Side-chain replacements in a minibinder against a bacterial ASCH domain-containing protein

Target, a bacterial ASCH domain-containing protein: MLALSIKQPWAWMIVSGVGRIPKDVENRNWSTKIRGEILIHASKTFDWYGLEEIREIDATVFHDIYCKFDLNVAHPATRSGEFSGIVGKATLIDCVTEYDNPWFFGPNGFRLKDSQPLPFYRFPGKPGFFDVPWPPSMSEPSDLFQVSELSDSIKQKGNQQ

Starting minibinder, 87 residues: MSLARKAFEFLKKNGMLNDEDVEKKLSKFLEDGGDENVDDDDDLIQLESAFKKLQKAVEKGAPAEKLNILAVRVISLLKKIADDYEQ

Structure prediction before any mutation:
Amino acid sequence: MLALSIKQPWAWMIVSGVGRIPKDVENRNWSTKIRGEILIHASKTFDWYGLEEIREIDATVFHDIYCKFDLNVAHPATRSGEFSGIVGKATLIDCVTEYDNPWFFGPNGFRLKDSQPLPFYRFPGKPGFFDVPWPPSMSEPSDLFQVSELSDSIKQKGNQQ
Amino acid sequence: MSLARKAFEFLKKNGMLNDEDVEKKLSKFLEDGGDENVDDDDDLIQLESAFKKLQKAVEKGAPAEKLNILAVRVISLLKKIADDYEQ
């Protein structure tokens, strides 16, 4: 099943549906003709620069993120949250260059419907759309080996917001 | 003039740089010529898109709340670019 890797907290915002206007769009520098159900993968990176944008758009979501990711902890390696794995699913219904939603930054927006959380499944991310064997095998590792690690050193393509 | 310098000067001209520490950081980045050595084309694509939206919104007289959101995005991208240069 195809997955798309998204930096936190943006992946959590998509699958949780928090806020006055839910984040139902993923921003990319590239377009796609892919449509249908996709897995939402949380990359291993937290987008610290996005926090000021989130606060300006919806302060309630900003505070929810602080609680969800335990951002008052001094050491990034001890922060909670789901990283490097599948966190949910959504239906990709359109790819647009304009969209009246505060979470659309562009230049391209992948519009999503029916987003929902799934039990966390650790899986390495890749650029673009990538295939994930789905549903998971009972013999494969699960979130039992979850590592809570935040790093800006990981290179990823596009804006993933 | 580079895209980063154009965006910075536009923010100053329109009174959208209200954080003195951010202004000093970005001014130093530009004085050091950092805008000429940006390696991340993805950040420049995002900055161009965000800057065009801000320029259009100012030209059309958009409400202050919308201008603030658009300006914060431009500022956040400039900060990211400046931080990447210093590493």

The site on the target had a helical part and a loop part. The helical part presented the glutamates E52, E53 and E56 alongside Y49 and I57, and faced helix 4 of the binder. The loops presented N29 and the stretch from F104 to P107, and faced helix 3. In the starting model, the target's C-terminal tail also reached the binder through G158, N159 and Q161.

Every structure and outcome described here came from a model prediction, not from an experiment. Each candidate carried one replacement in the binder and was compared with the template, the best design up to that point.

1. Q46A, in helix 3, was predicted to destabilize the complex severely. Q46 had rested against N159 in the target's tail, and with alanine there the binder could not be placed reliably. Shortening the side chain to a methyl group may have removed useful packing, although that modest contact hardly explained so large an effect. Q46 was retained.

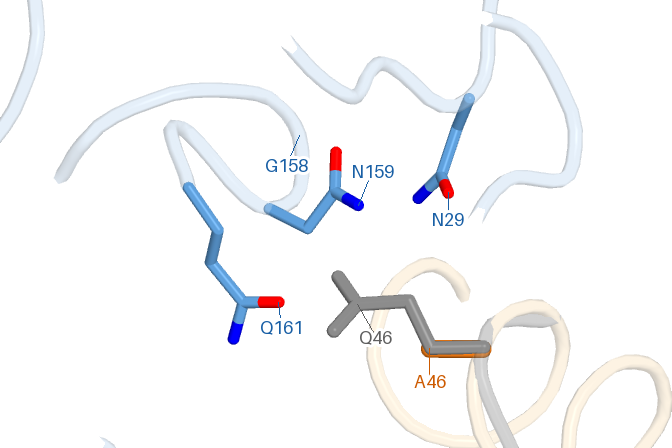
Q46A laid onto the template's pose, with the old side chain in gray, the new one in orange and target residues N29, G158, N159 and Q161 in blue. The close-ups each come from a single predicted structure, whose polar contacts are dashed; a bond that most other predictions lack is treated as absent in the text.

2. For K79N, in helix 4, the predicted effect was strongly negative. The lysine had lain against target Y49, whereas the candidate had no well-defined binding position. Asparagine is shorter, uncharged and less suited to a helix, so it may have cost both reach and attraction to the acidic surface nearby. The template kept K79.

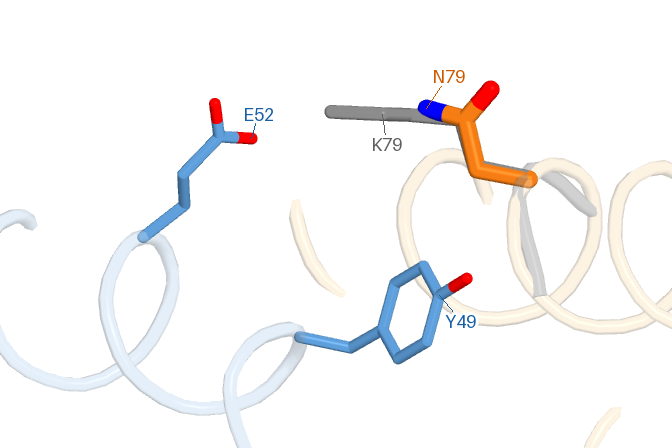
K79N superimposed on the template's pose, beside target Y49 and E52.

3. S49A, in helix 3, was predicted to be tolerated, with no clear gain. Serine had only grazed target F105 and P107, while alanine settled against P107. Binder I45 also gained contact with P107, and binder K53 formed a hydrogen bond to the backbone of target F104. These additions did not amount to an advantage, and the replacement was not adopted.

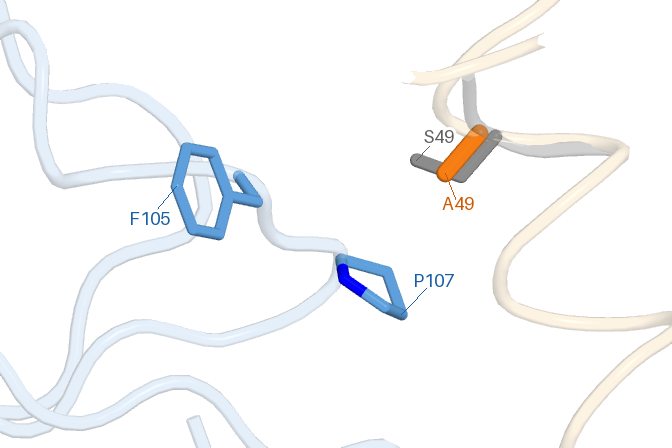
S49A with target F105 and P107.

4. The helix 3 replacement D42Y was predicted to be highly damaging. D42 had hydrogen-bonded through its backbone to target N29 and had also bonded to the backbone of target G158. With tyrosine, no convincing arrangement of the two proteins emerged. A bulky ring may have fitted poorly where the binder's main chain approached the target so closely, and D42 stayed.

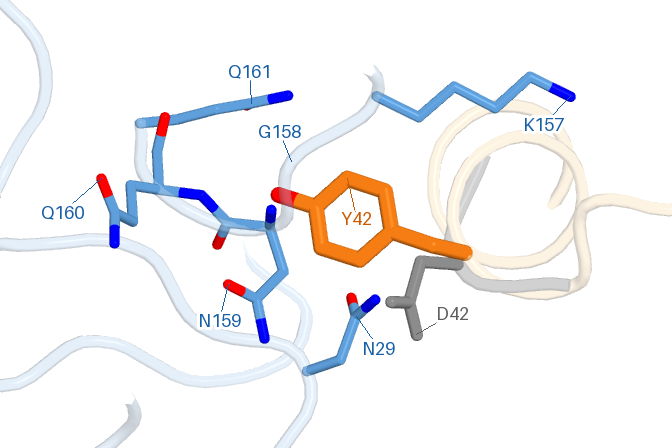
D42Y with target N29 and the tail from K157 to Q161.

5. K53R, in helix 3, was predicted to stabilize the complex. Lysine had donated a hydrogen bond to the backbone of target F105. Arginine bonded instead to the backbone of F104 and also lay against that residue. Its broad, flat guanidinium group probably suited this aromatic loop by adding packing surface while preserving the positive charge. This candidate became the template.

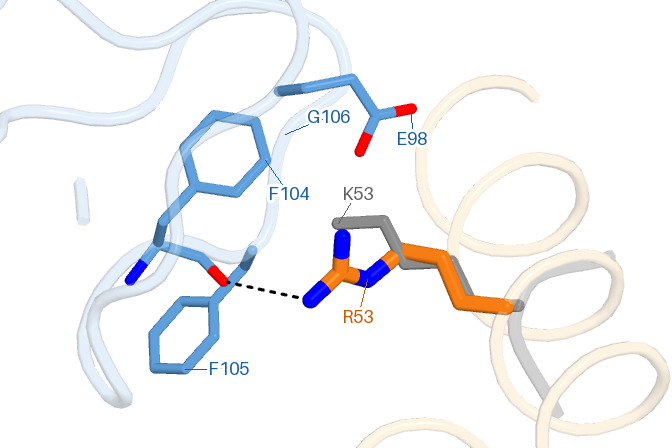
K53R with target E98, F104, F105 and G106.

6. The predicted effect of I45L, in helix 3, was negative. Isoleucine had fitted against target N29, which leucine scarcely reached. The two side chains are isomers, so shape was the likely cause: isoleucine branches next to the backbone, while leucine carries its branch farther out. I45 was kept.

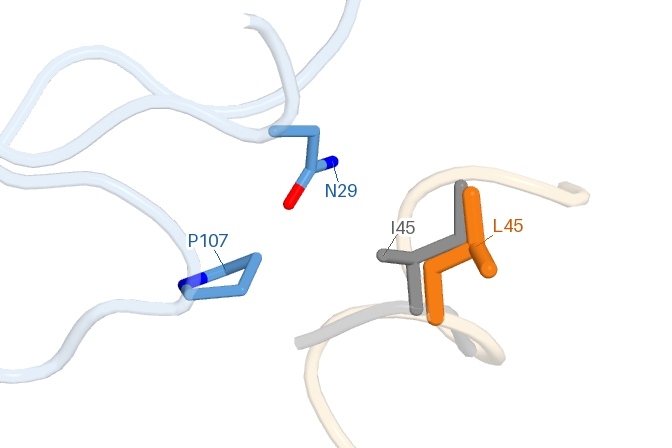
I45L with target N29 and P107.

7. D42P, in helix 3, was predicted to be very harmful. The template's backbone at this position was hydrogen-bonded to target N29, but the candidate's placement was uncertain. Proline lacks an amide hydrogen and constrains the main chain, either of which could have upset that bond. Together with the tyrosine result, this suggested a position sensitive to local geometry. The aspartate remained.

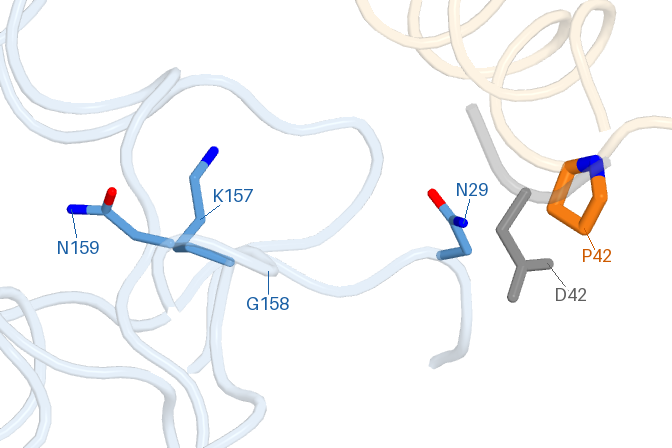
D42P with target N29, K157, G158 and N159.

8. S76V, in helix 4, was predicted to be highly advantageous. Serine had touched target E53 and, in the current template, hydrogen-bonded to the backbone of Y49. Valine gave up that bond and nestled among Y49, E52 and E53, while binder K79 and D83 ceased to pack against Y49. Tyrosine's ring and the methylene groups of glutamates offer nonpolar surface even in an acidic patch, and covering that surface probably outweighed the losses. The candidate, carrying both R53 and V76, became the template.

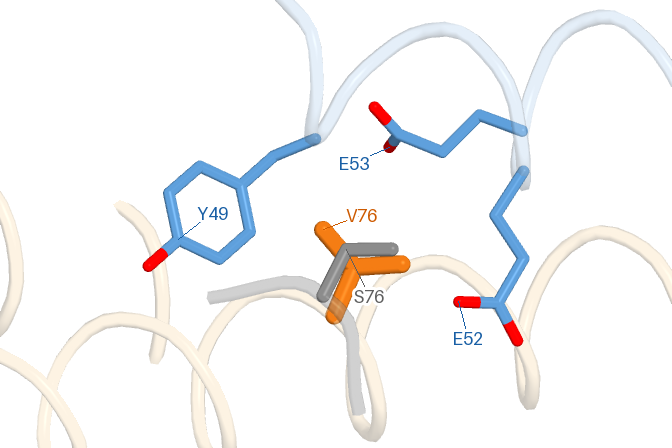
S76V with target Y49, E52 and E53.

9. For R73W, in helix 4, the predicted effect was sharply negative. R73 had formed a salt bridge with target E53 and leaned against F105, linking the helical and loop parts of the site. The tryptophan candidate yielded no dependable model of the complex. An indole ring cannot supply the charge pairing and may also have been too wide for the space, so R73 was retained.

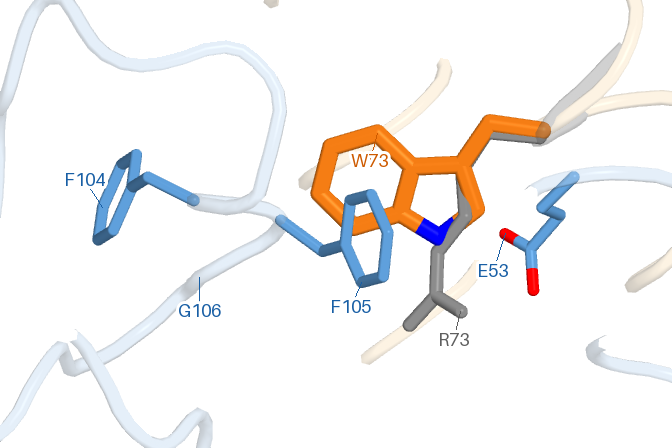
R73W laid onto the template's pose, near target E53, F104, F105 and G106.

10. N68R, in helix 4, was predicted to be harmless but brought no clear benefit. Asparagine had made simple contact with target E56, and arginine turned this into a salt bridge. The attraction may have been offset by the cost of ordering a flexible side chain and stripping water from both charges. The template was left unchanged.

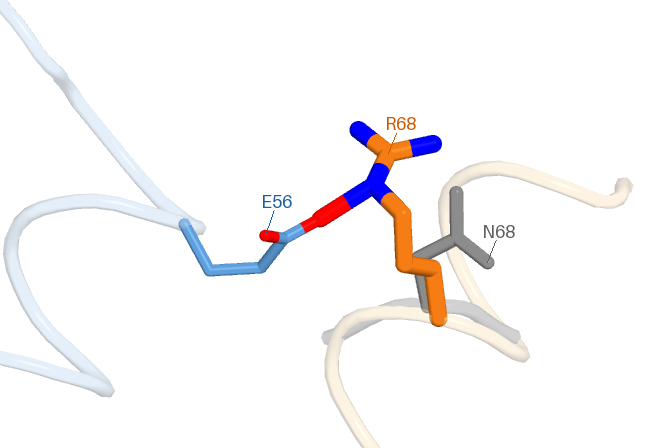
N68R with target E56.

11. The predicted effect of N18K, in a binder loop, was neutral. Neither asparagine nor lysine made persistent contact with the target, so the added charge presumably lay too far from the interface to matter. The replacement was not carried forward.

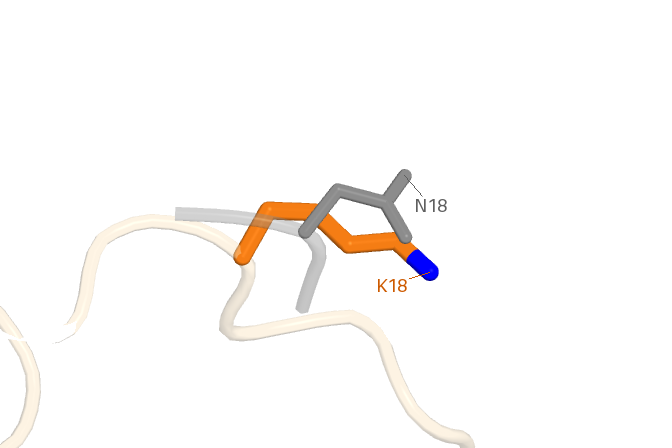
N18K, with no target residue close enough to be drawn.

12. V72T, in helix 4, was predicted to be tolerated, leaving the design about level with the template. Threonine sat against target E52, E53 and E56 just as valine had. It has nearly the same branched shape, with a hydroxyl in place of a methyl group, which suggested that fit mattered more here than a wholly nonpolar surface. V72 stayed.

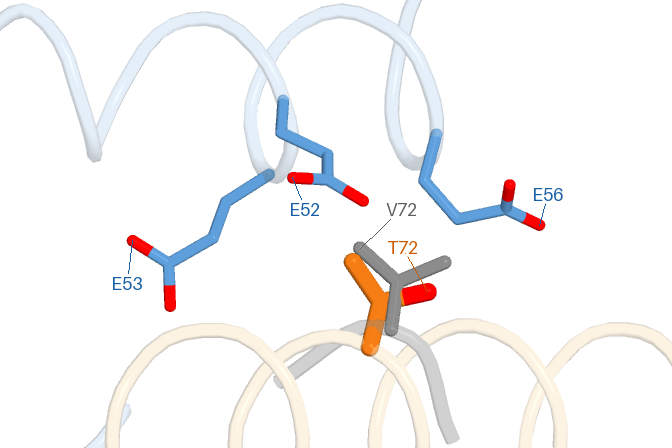
V72T with target E52, E53 and E56.

13. I45L, now made in helix 3 of the template containing V76, was again predicted to destabilize the complex. As before, isoleucine's packing against target N29 dwindled to a glancing contact with leucine. The gain on helix 4 had apparently not relaxed the shape preference on helix 3, and I45 remained.

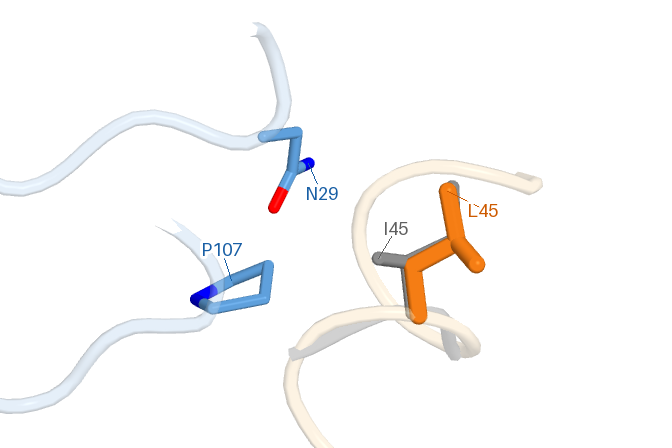
I45L in the V76 template, with target N29 and P107.

14. R53D, in helix 3, was predicted to be severely damaging. Arginine had been in contact with target F104, and the aspartate candidate could not be positioned with confidence. Aspartate was probably too short to reach the loop, and unlike lysine or arginine its side chain cannot donate a hydrogen bond to a backbone carbonyl. Its charge may also have been unfavorable near target E98. R53 was kept.

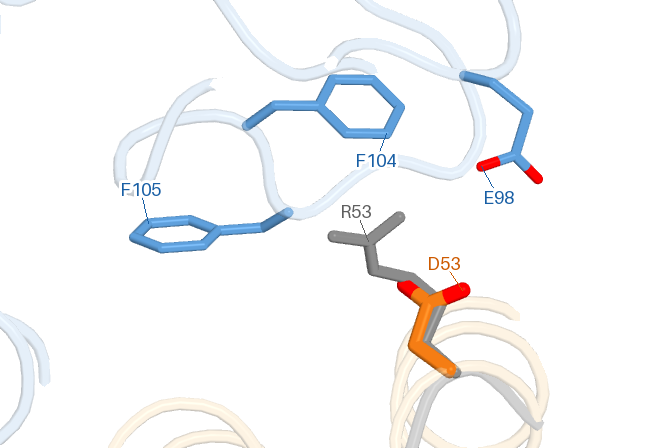
R53D superimposed on the template's pose, near target E98, F104 and F105.

15. The helix 4 replacement K80W was predicted to destabilize the complex greatly. Lysine had packed against target Y49 while lying near the like charge of target K7. Tryptophan removed that potential repulsion and still touched Y49, but binder V72 lost its contact with target E52. The large ring may have shifted the seating of helix 4, though the contacts accounted only partly for the size of the effect. The template retained K80.

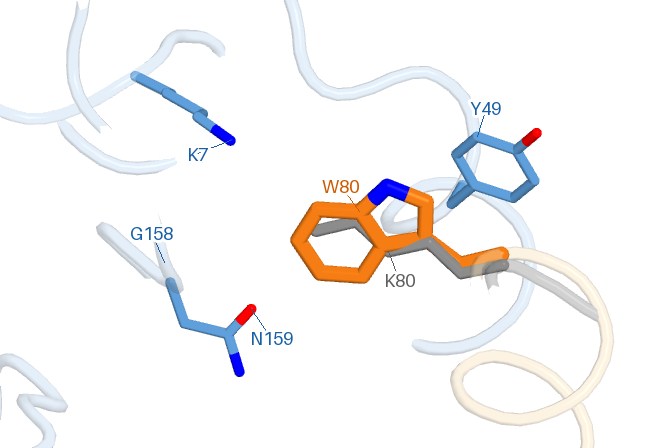
K80W with target K7, Y49, G158 and N159.

16. K79D, in helix 4, was predicted to be very harmful. In this template K79 formed a salt bridge with target E52, whereas the candidate had no trustworthy bound arrangement. Aspartate would have set a negative charge opposite the glutamate. Both this result and that of K79N pointed to a need for a long, positive side chain, and the lysine stayed.

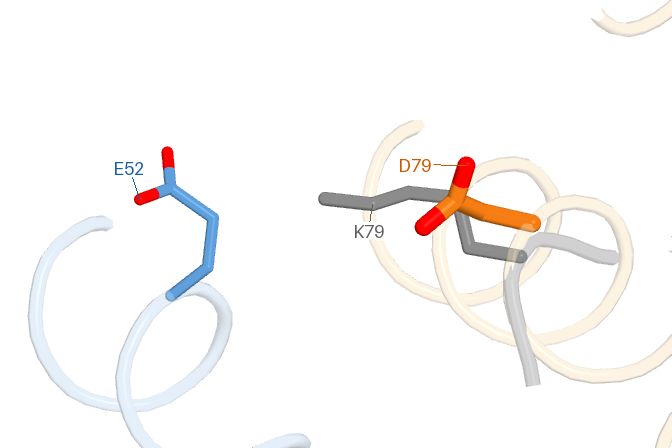
K79D laid onto the template's pose, opposite target E52.

17. For S49A, made in helix 3 of the template carrying R53 and V76, the predicted effect was once more negligible. Serine already rested against target P107, and alanine did the same. The hydroxyl therefore appeared dispensable, but removing it offered no advantage and S49 was kept.

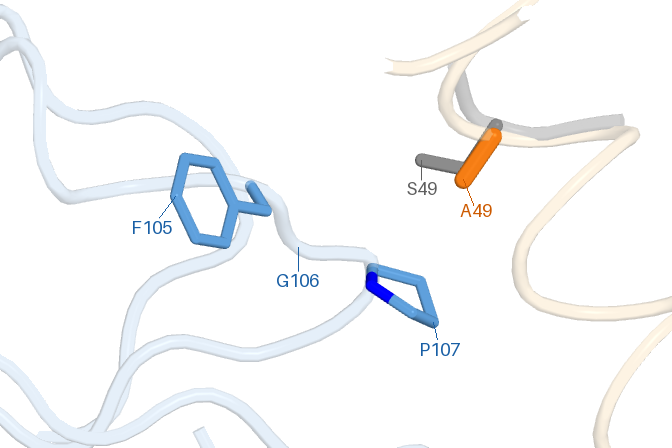
S49A with target F105, G106 and P107.

The best design was candidate 8, which combined K53R and S76V. Its interface was modelled with confidence, and its complex was predicted to be far more favorable than that of the starting design.

Final sequence: MSLARKAFEFLKKNGMLNDEDVEKKLSKFLEDGGDENVDDDDDLIQLESAFKRLQKAVEKGAPAEKLNILAVRVIVLLKKIADDYEQ

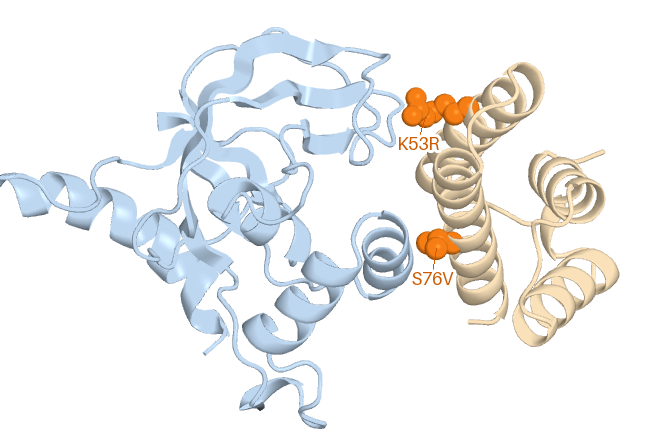
The final complex, with the target in pale blue, the binder in pale orange and the side chains introduced by K53R and S76V as orange spheres.

Against the helical part of this target, the predictions favored compact, branched side chains flanked by long, positive ones. On binder helix 4, valine at 76 filled the patch formed by target Y49, E52 and E53, and either valine or threonine served at 72. Binder R73 and K79 paired with target E53 and E52, respectively, although a further salt bridge from position 68 added no clear benefit. Binder K80 lay against target Y49. Binder I69 and D83 also made contact but were never varied.

Against the target's loops, the predictions favored aspartate at binder position 42 and isoleucine at 45, both beside target N29, and arginine at 53 against target F104. Either serine or alanine suited position 49, opposite target P107. The replacements they disfavored were bulky aromatics at 42, 73 and 80, proline at 42, leucine at 45, alanine at 46, aspartate at 53 or 79, and asparagine at 79.